Side-chain swaps in a nanobody against a DUF433 domain-containing protein

The target was a DUF433 domain-containing protein from unclassified Bacteroidota: MELRRIVSQNPNVHSGDLVFAGTRVPVRHLVAYLKGGDSLDVFLEHFPTVERRQAEAFLEETEHDMEKRLNQEGPRADSASAR

The starting nanobody, numbered sequentially along its chain, was: QVQLQQSGGGLVQAGGSLRLSCAASGRTSSIVFVGWFRQAPGKEREFVGGILWRPGLATYADSVRGRFTISRDDAKATVYLQMNSLKPEDTAVYYCATPPPHSDDFRPSDFDIWGQGTQVTVSS

Structure prediction before any mutation:
Amino acid sequence: MELRRIVSQNPNVHSGDLVFAGTRVPVRHLVAYLKGGDSLDVFLEHFPTVERRQAEAFLEETEHDMEKRLNQEGPRADSASAR
Amino acid sequence: QVQLQQSGGGLVQAGGSLRLSCAASGRTSSIVFVGWFRQAPGKEREFVGGILWRPGLATYADSVRGRFTISRDDAKATVYLQMNSLKPEDTAVYYCATPPPHSDDFRPSDFDIWGQGTQVTVSS
């Protein structure tokens, strides 16, 4: 799923907070619910403008993003072993 | 339905502290978010901060960040606004409010249940 279908930012929405695309619901609300021990189902019940597939895609993208960062950059890419 | 009863407030010197309370009654299990608003004379009502009930996550307007703290006591169904390092510019009537269920936009117009208001006056 494209990033712009998952999340968005606009200075006029919560001072530019990262929100779920098409909503005014900050992404950090999902994180807070999960950290507090509430299920995705409880979050979606409380914030029904967020689609389940958006919330799931956000969670999956976070994992993929961390994997990309680990694989792409780092001191090992700066090794002078070539030459 | 939910009712909100406010307490606290009053007159304090600049640099002082006050704690406001907002006690909810009725169908308190339906509360998702409690917001604090304030209105100074001749000004529009403005958002001060609020708290997501379930996780206890608080958010704040830039003008009060670092000085005000919002918390809740689940057993008492009560939200607190702790105001520290008060300035004359904080003088206003303070309101707590909650939006209806399924609301995801926490603008003042989205809130339908309001406390009665509490005057806070900060003298220089």
């Amino acid at each position: 799923m494209e990033l712009r279908r998952i999340v968005s930012q606009n200075p006029n929405v919560h001072s530019g907070d990262l929100v779920f695309a098409g909503t005014r619901v900050p992404v950090r609300h999902l994180v807070a619910y999960l950290k507090g021990g509430d299920s995705l189902d409880v979050f979606l019940e409380h914030f029904p403008t967020v689609e389940r597939r958006q919330a799931e895609a956000f969670l999956e993208e976070t994992e993929h993003d961390m994997e990309k960062r680990l694989n792409q950059e780092g001191p090992r890419a700066d090794s002078a072993s070539a030459r | 339905q939910v009712q909100l009863q406010q307490s606290g407030g009053g007159l304090v010197q600049a640099g002082g502290s006050l704690r406001l309370s907002c006690a909810a009654s009725g169908r308190t299990s339906s509360i998702v978010f409690v917001g604090w608003f304030r209105q100074a004379p001749g000004k529009e009502r403005e958002f001060v901060g609020g708290i997501l009930w379930r996780p206890g996550l608080a958010t704040y307007a830039d003008s009060v960040r670092g000085r005000f703290t919002i918390s809740r006591d689940d057993a008492k169904a009560t939200v607190y606004l702790q105001m520290n390092s008060l300035k004359p510019e904080d003088t206003a009537v303070y309101y707590c409010a909650t939006p209806p269920p399924h609301s995801d936009d926490f603008r003042p117009s989205d809130f339908d249940i309001w406390g009665q208001g509490t005057q806070v006056t900060v003298s220089s």

Nothing was measured in the lab: every structure was computed, and every effect was judged from the predicted interface.

Trial 1 made three swaps in the nanobody, Leu57Asp in CDR2 and Asp104Glu and Phe106Gly in CDR3, and came out behind the starting design in the prediction. Leu57 had rested on the target's Arg28 and Ala32, Asp104 had touched its Val25 and hydrogen-bonded to its Thr49, and Phe106 had lain against its Phe47. The variant could not be placed reliably on the target. Losing two hydrophobic side chains may have been the cost, and the starting design remained the parent sequence.

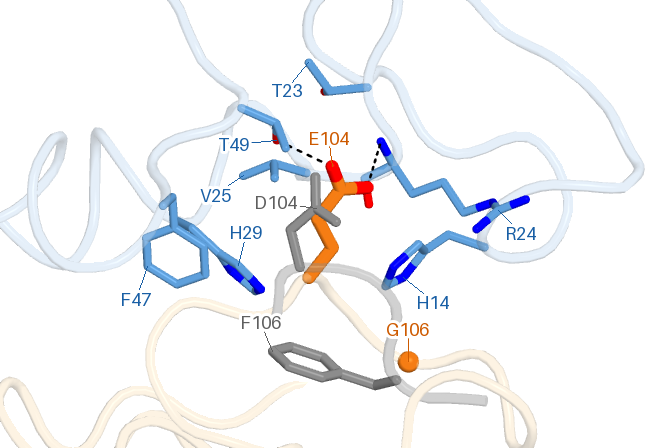
Asp104Glu and Phe106Gly, with old side chains gray, new ones orange, and target residues including Val25, Phe47 and Thr49 blue. Each close-up shows one of several predicted models, with close polar atoms joined by dashes; the description keeps to bonds found in a majority of the models.

Trial 2 combined Pro99Val and Asp104Gly in CDR3 and was predicted to improve binding. Position 99 had no consistent target contact either way. Gly104 gave up the aspartate's contacts and made a backbone hydrogen bond to target His14. The binder's Pro101 gained target His46 and Pro48, and its Leu52 gained target Tyr33, while its Arg54 left Tyr33 and its His102 left Pro48. Removing a proline and adding a glycine both free the backbone, which may have let the loop settle differently. Both swaps entered the parent sequence.

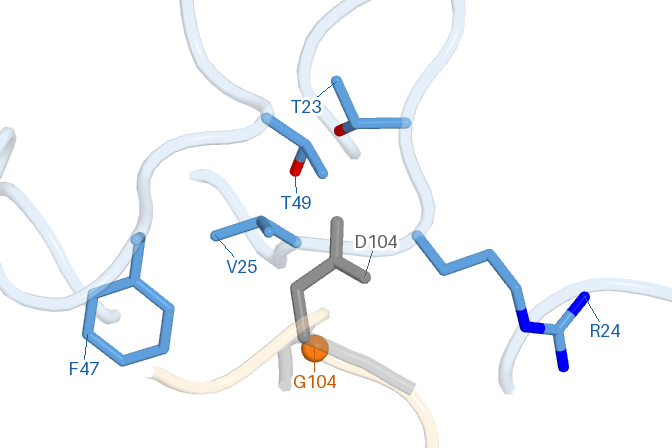
Asp104Gly with target Arg24, Val25, Phe47 and Thr49.

In trial 3, Val34Ile in CDR1 with Val99Ala and Phe106Gly in CDR3 scored below the parent sequence. Neither position 34 nor 99 steadily touched the target, before or after. Phe106 by then lay against target His14, and glycine lost that contact. A new backbone hydrogen bond from binder Asp105 to His14 apparently did not compensate.

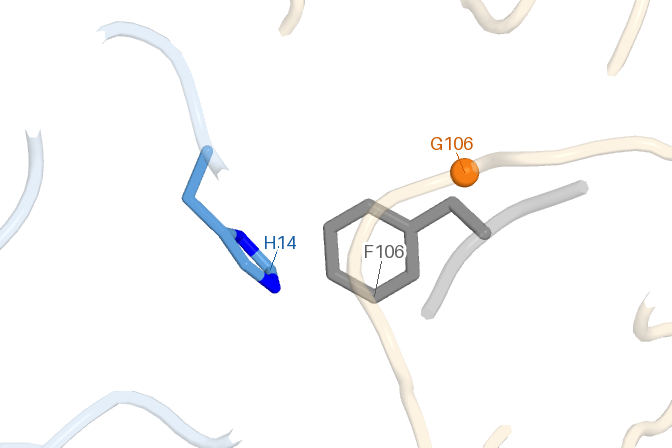
Phe106Gly beside target His14.

Trial 4, with His102Leu and Phe106Tyr in CDR3, was predicted to impair binding. His102 had shared a backbone-to-backbone hydrogen bond with target His46 and leaned on target Phe47, whereas leucine only grazed His46. Tyr106 still met target His14, so position 102 seemed the likelier cause. A flat ring there may help hold the backbone in place.

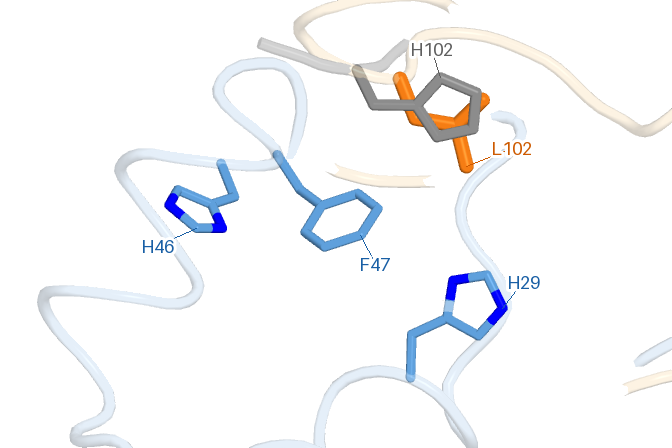
His102Leu with target His29, His46 and Phe47.

Trial 5 paired Val32Lys in CDR1 with Phe106Met in CDR3 and came out far behind in the prediction. The binder's Val32 had sat against the target's His46 and Phe47, and Phe106 against target His14. No dependable arrangement of the complex emerged. A long, charged lysine would plausibly fit poorly against those rings, although the loss of the binder's own ring may also have mattered.

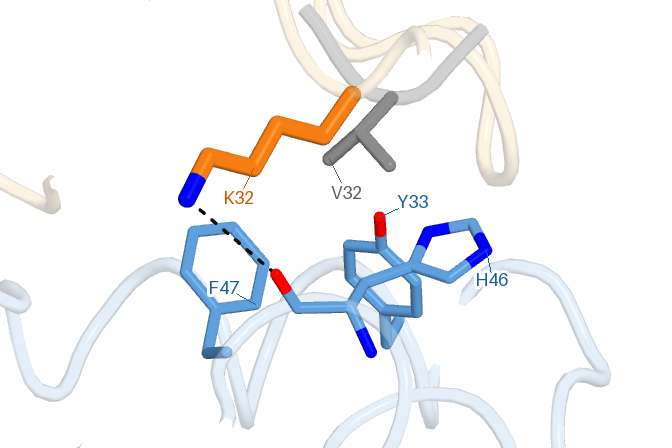
Val32Lys with target Tyr33, His46 and Phe47.

Trial 6 changed the same positions with Val32Leu and Phe106Asn, and scored far below the parent sequence. The nanobody's placement was again uncertain. Leucine is hydrophobic like valine but longer and differently branched, so shape may have mattered beside target His46 and Phe47. Equally, the small, polar asparagine offered target His14 less surface than phenylalanine had.

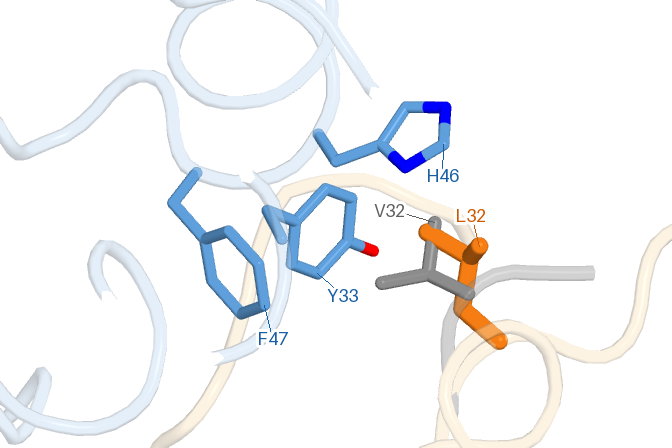
Val32Leu with target Tyr33, His46 and Phe47.

Trial 7 introduced Pro101Lys, His102Phe and Ser103Asn in CDR3 and came out ahead in the prediction. Lys101 stayed on target Pro48 and traded proline's contact with target His46 for a hydrogen bond to the backbone of target Glu45. Phe102 preserved the backbone bond to target His46 and the contact with target Phe47. Asn103, like serine, only brushed the target's Arg24, Val25 and Thr49. Binder Leu52 lost Tyr33 and binder Arg54 lost His46, but the new bond or the more hydrophobic ring may have outweighed that. All three swaps were carried forward.

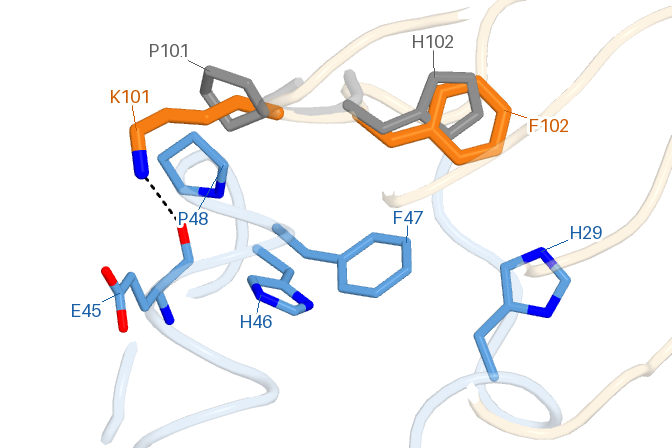
His102Phe and Pro101Lys with target Glu45, His46, Phe47 and Pro48.

In trial 8, Val32Ile in CDR1 and Asp105Glu in CDR3 were predicted to impair binding severely. Val32 had touched target His46 and Phe47, and Asp105 had formed a salt bridge with target Arg24. Each swap added just one methylene group, yet the complex could no longer be modelled with confidence. Together with the lysine and leucine results, this suggested little spare room at binder position 32, though none of those swaps was made alone.

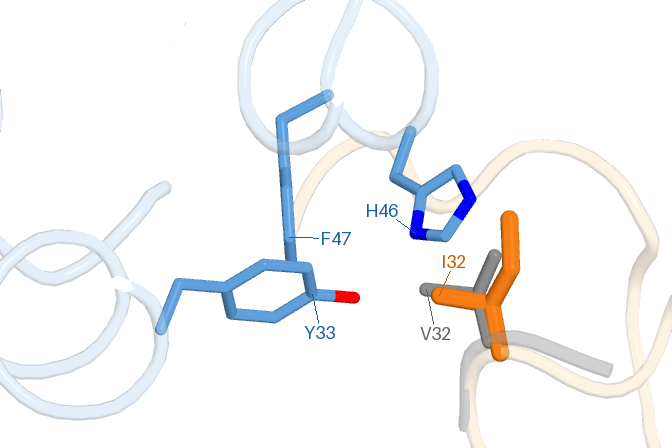
Val32Ile with target Tyr33, His46 and Phe47.

Trial 9 placed Pro55Ile and Leu57Ile in CDR2 and scored below the parent sequence. Ile55 kept proline's contacts with the target's Ala32 and Tyr33, but Ile57 met target His29 in place of Arg28 and Ala32. Binder Val32 also came away from target Phe47, and binder Arg54 no longer pressed against target Asp38. The branched isoleucines may have shifted how the loop sat on this target helix.

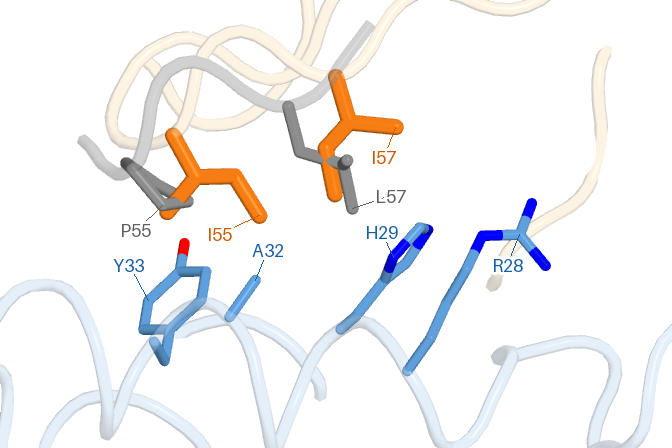
Pro55Ile and Leu57Ile with target Arg28, His29, Ala32 and Tyr33.

Trial 10 made Asp105Ser and Phe106His in CDR3 and scored above the parent sequence. Serine gave up the salt bridge to target Arg24 and scarcely reached that residue, while His106 lay on target His14 as phenylalanine had. These contacts did not explain the gain, though an exposed salt bridge can be worth little because both charges must shed water to pair. The parent sequence took on both swaps.

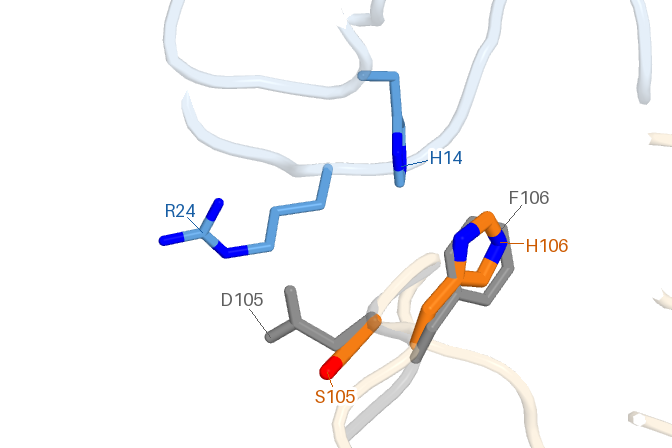
Asp105Ser and Phe106His with target His14 and Arg24.

With Arg54Glu in CDR2 and Asn103Tyr in CDR3, trial 11 came out far behind in the prediction. Arg54 had lain along target Tyr33 and formed a salt bridge with target Asp38, whereas Asn103 had made only glancing contacts. The variant found no convincing position on the target. Glutamate probably set like charges against each other at Asp38, and the bulky tyrosine may have added crowding.

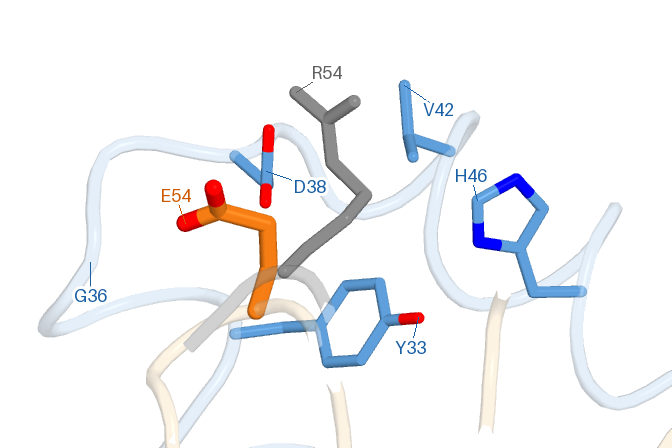
Arg54Glu, laid onto the earlier design's pose, with target Tyr33, Asp38 and His46.

Trial 12 restored two starting residues through Lys101Pro and Ser105Asp, and was predicted to impair binding greatly. Proline still touched target Pro48 but could not donate the hydrogen bond to target Glu45. Asp105 regained its salt bridge with target Arg24, and binder Arg54 regained target His46. The result suggested that the lysine's bond, the serine, or both were worth more than the recovered contacts.

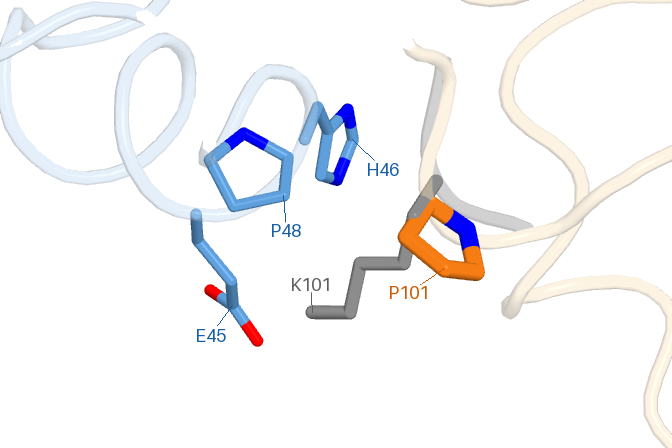
Lys101Pro with target Glu45, His46 and Pro48.

Trial 13 joined Arg54Phe to Ser105Asp and scored far below the parent sequence. Phenylalanine kept target Tyr33 and reached target His46, but an uncharged ring could not replace the salt bridge to target Asp38. Asp105 again paired with target Arg24. One salt bridge was thus exchanged for another, and either swap could have caused the drop.

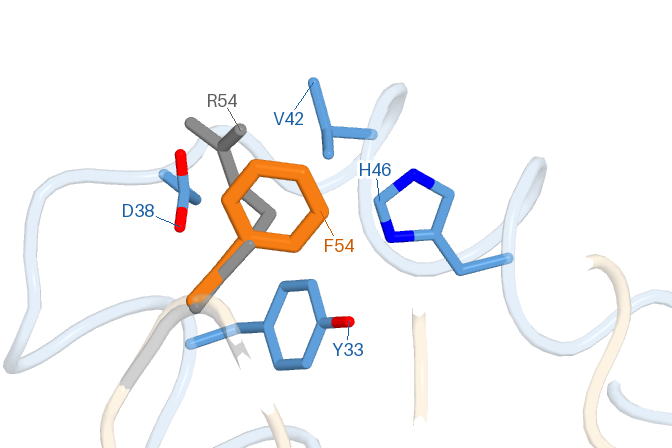
Arg54Phe with target Tyr33, Asp38, Val42 and His46.

In trial 14, Phe102His and Gly104Asp put the design far behind in the prediction. His102 kept phenylalanine's contacts. Asp104 retained the backbone bond to target His14, added hydrogen bonds to the target's His14 and His29, and pressed against its His14, Arg24 and Pro26. However, binder Leu57 lost target Arg28 and Ala32, and binder His106 lost His14. Making room for a side chain at 104 may have pried other parts of the interface apart.

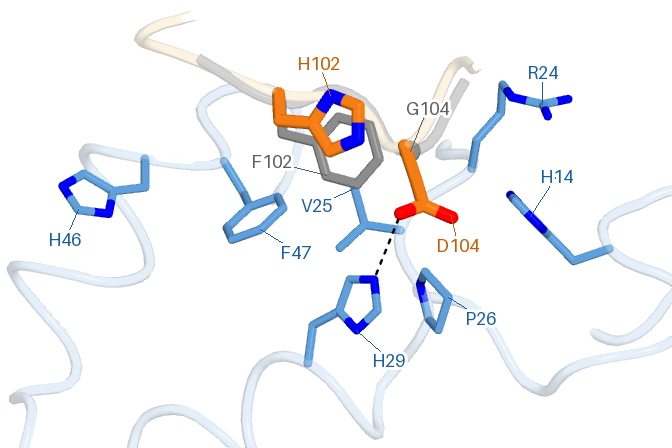
Gly104Asp and Phe102His with target His14, Arg24, Pro26, His29, His46 and Phe47.

Trial 15 tested Leu57Trp with Ser105Asp and was predicted to impair binding sharply. Tryptophan kept leucine's contacts with target Arg28 and Ala32 and added target His29, while aspartate restored the bridge to target Arg24. The contacts offered no clear explanation. Ser105Asp had now appeared in three large losses with different partners, which cast suspicion on it without clearing the tryptophan.

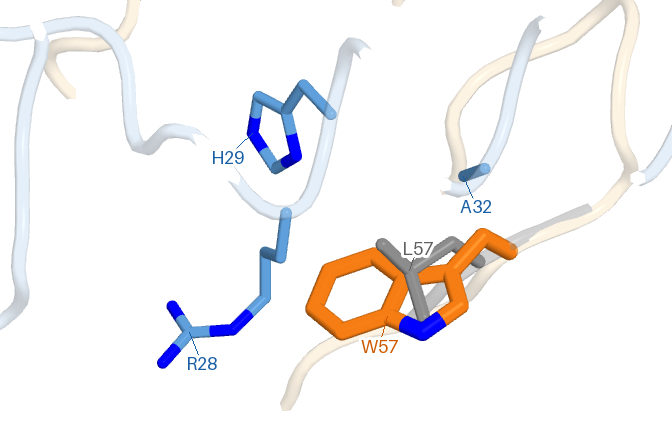
Leu57Trp with target Arg28, His29 and Ala32.

Leu52Ile in CDR2 and Gly104Val in CDR3 made up trial 16, which scored far below the parent sequence. Leu52 had by then nestled among the target's His29, Tyr33 and Phe47, and Gly104 had bonded to target His14 through the backbone. The new complex was too uncertain to interpret. Both replacements branch close to the backbone, which could have spoiled the fit at 52 or restricted the loop at 104.

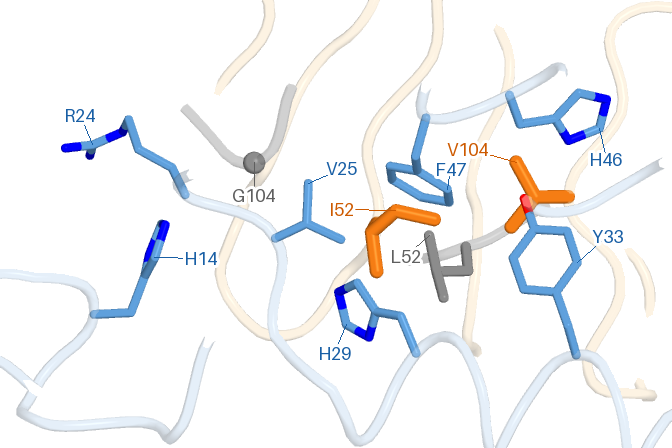
Leu52Ile and Gly104Val with target His14, His29, Tyr33 and Phe47.

Trial 17 brought together Lys101Leu, Gly104Tyr and His106Asn, and came out far behind in the prediction. In the parent sequence, Lys101 had engaged target Glu45 and Pro48, and the other two had met target His14. No trustworthy placement was found. Leucine's side chain cannot hydrogen-bond, tyrosine adds bulk and asparagine lacks a ring, so any of them could have contributed.

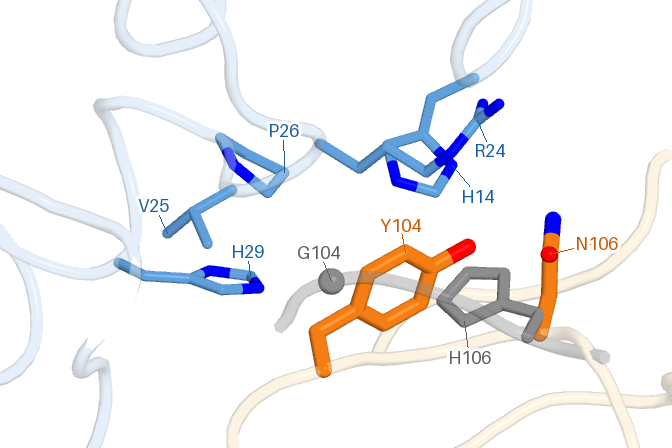
Gly104Tyr and His106Asn, laid onto the earlier design's pose, with target His14, Arg24, Pro26 and His29.

For trial 18, Phe102His, Asn103Tyr and Gly104Tyr were predicted to impair binding heavily. Tyr104 lay against the target's His14, Pro26 and His29 but lacked glycine's backbone bond, and Tyr103 found no lasting partner. His102 touched target Pro48 instead of His46 and Phe47. Binder Lys101 lost both its contacts, and binder Arg107 came near the similarly charged target Arg24. The added bulk appeared to have displaced CDR3 from its hydrogen bonds.

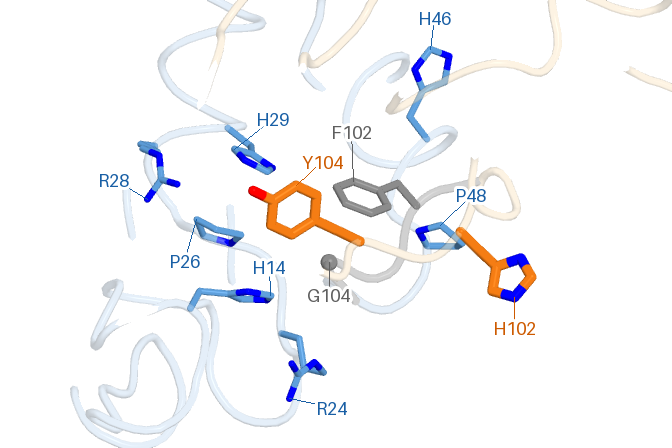
Gly104Tyr and Phe102His with target His14, Pro26, His29, His46 and Pro48.

Trial 19 combined Arg54Phe with His106Tyr and scored far below the parent sequence. Phe54 touched the target's Tyr33, Gly36 and Asp38 without a salt bridge, and Tyr106 stayed on target His14. The binder's Val32, Pro55 and Leu57 lost target Phe47, Tyr33 and Arg28, respectively. As in the other trials that removed Arg54, the missing charge pair was a plausible cause.

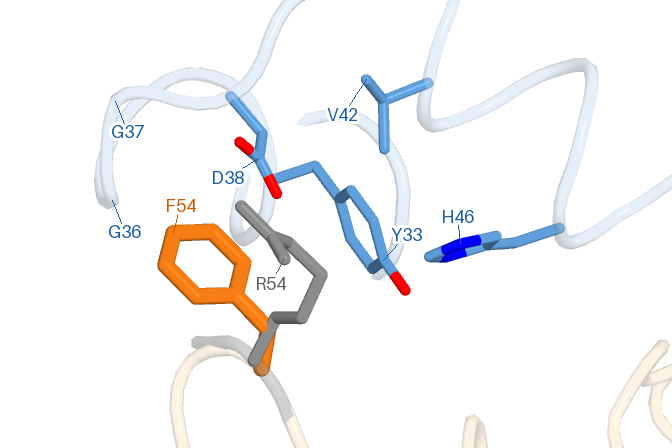
Arg54Phe with target Tyr33, Gly36 and Asp38.

The best design came from trial 10 and carried Pro99Val, Pro101Lys, His102Phe, Ser103Asn, Asp104Gly, Asp105Ser and Phe106His, all in CDR3. It came out far ahead of the start in the prediction, with a confidently modelled interface. Its sequence was: QVQLQQSGGGLVQAGGSLRLSCAASGRTSSIVFVGWFRQAPGKEREFVGGILWRPGLATYADSVRGRFTISRDDAKATVYLQMNSLKPEDTAVYYCATVPKFNGSHRPSDFDIWGQGTQVTVSS

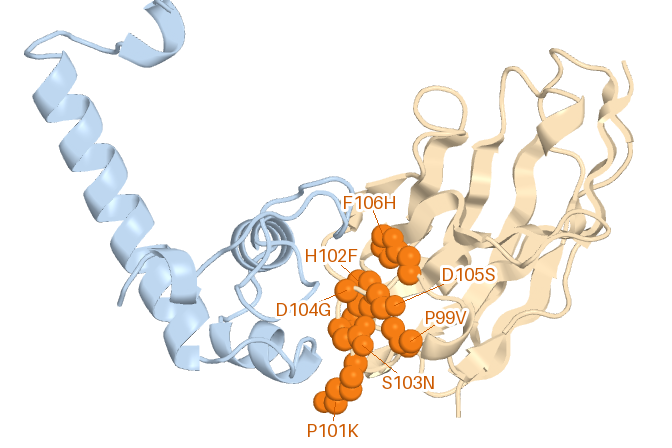
The whole final complex, with the target pale blue, the binder pale orange and side chains that differ from the start as orange spheres.

Against this target, the predictions favored keeping the CDR1 and CDR2 contacts. That meant a compact valine at binder position 32 against target His46 and Phe47, and hydrophobic Leu52, Pro55 and Leu57 along the target helix bearing Arg28, His29, Ala32 and Tyr33. It also meant a positively charged Arg54 facing target Asp38.

In CDR3, they favored a hydrogen-bond donor, Lys101, for the backbone of target Glu45, and an aromatic Phe102 on target Phe47 with its backbone paired to target His46. Target His14 was best served by a glycine at 104 and a ring at 106, with a small, neutral serine between them.

The predictions disfavored longer side chains at binder position 32, loss of the positive charge at 54, any side chain at 104 and a return to aspartate at 105. Because every trial changed several residues, each preference remained an inference. Extra local contacts did not reliably help, and the favored design held CDR2 against the helix while preserving CDR3's backbone hydrogen bonds.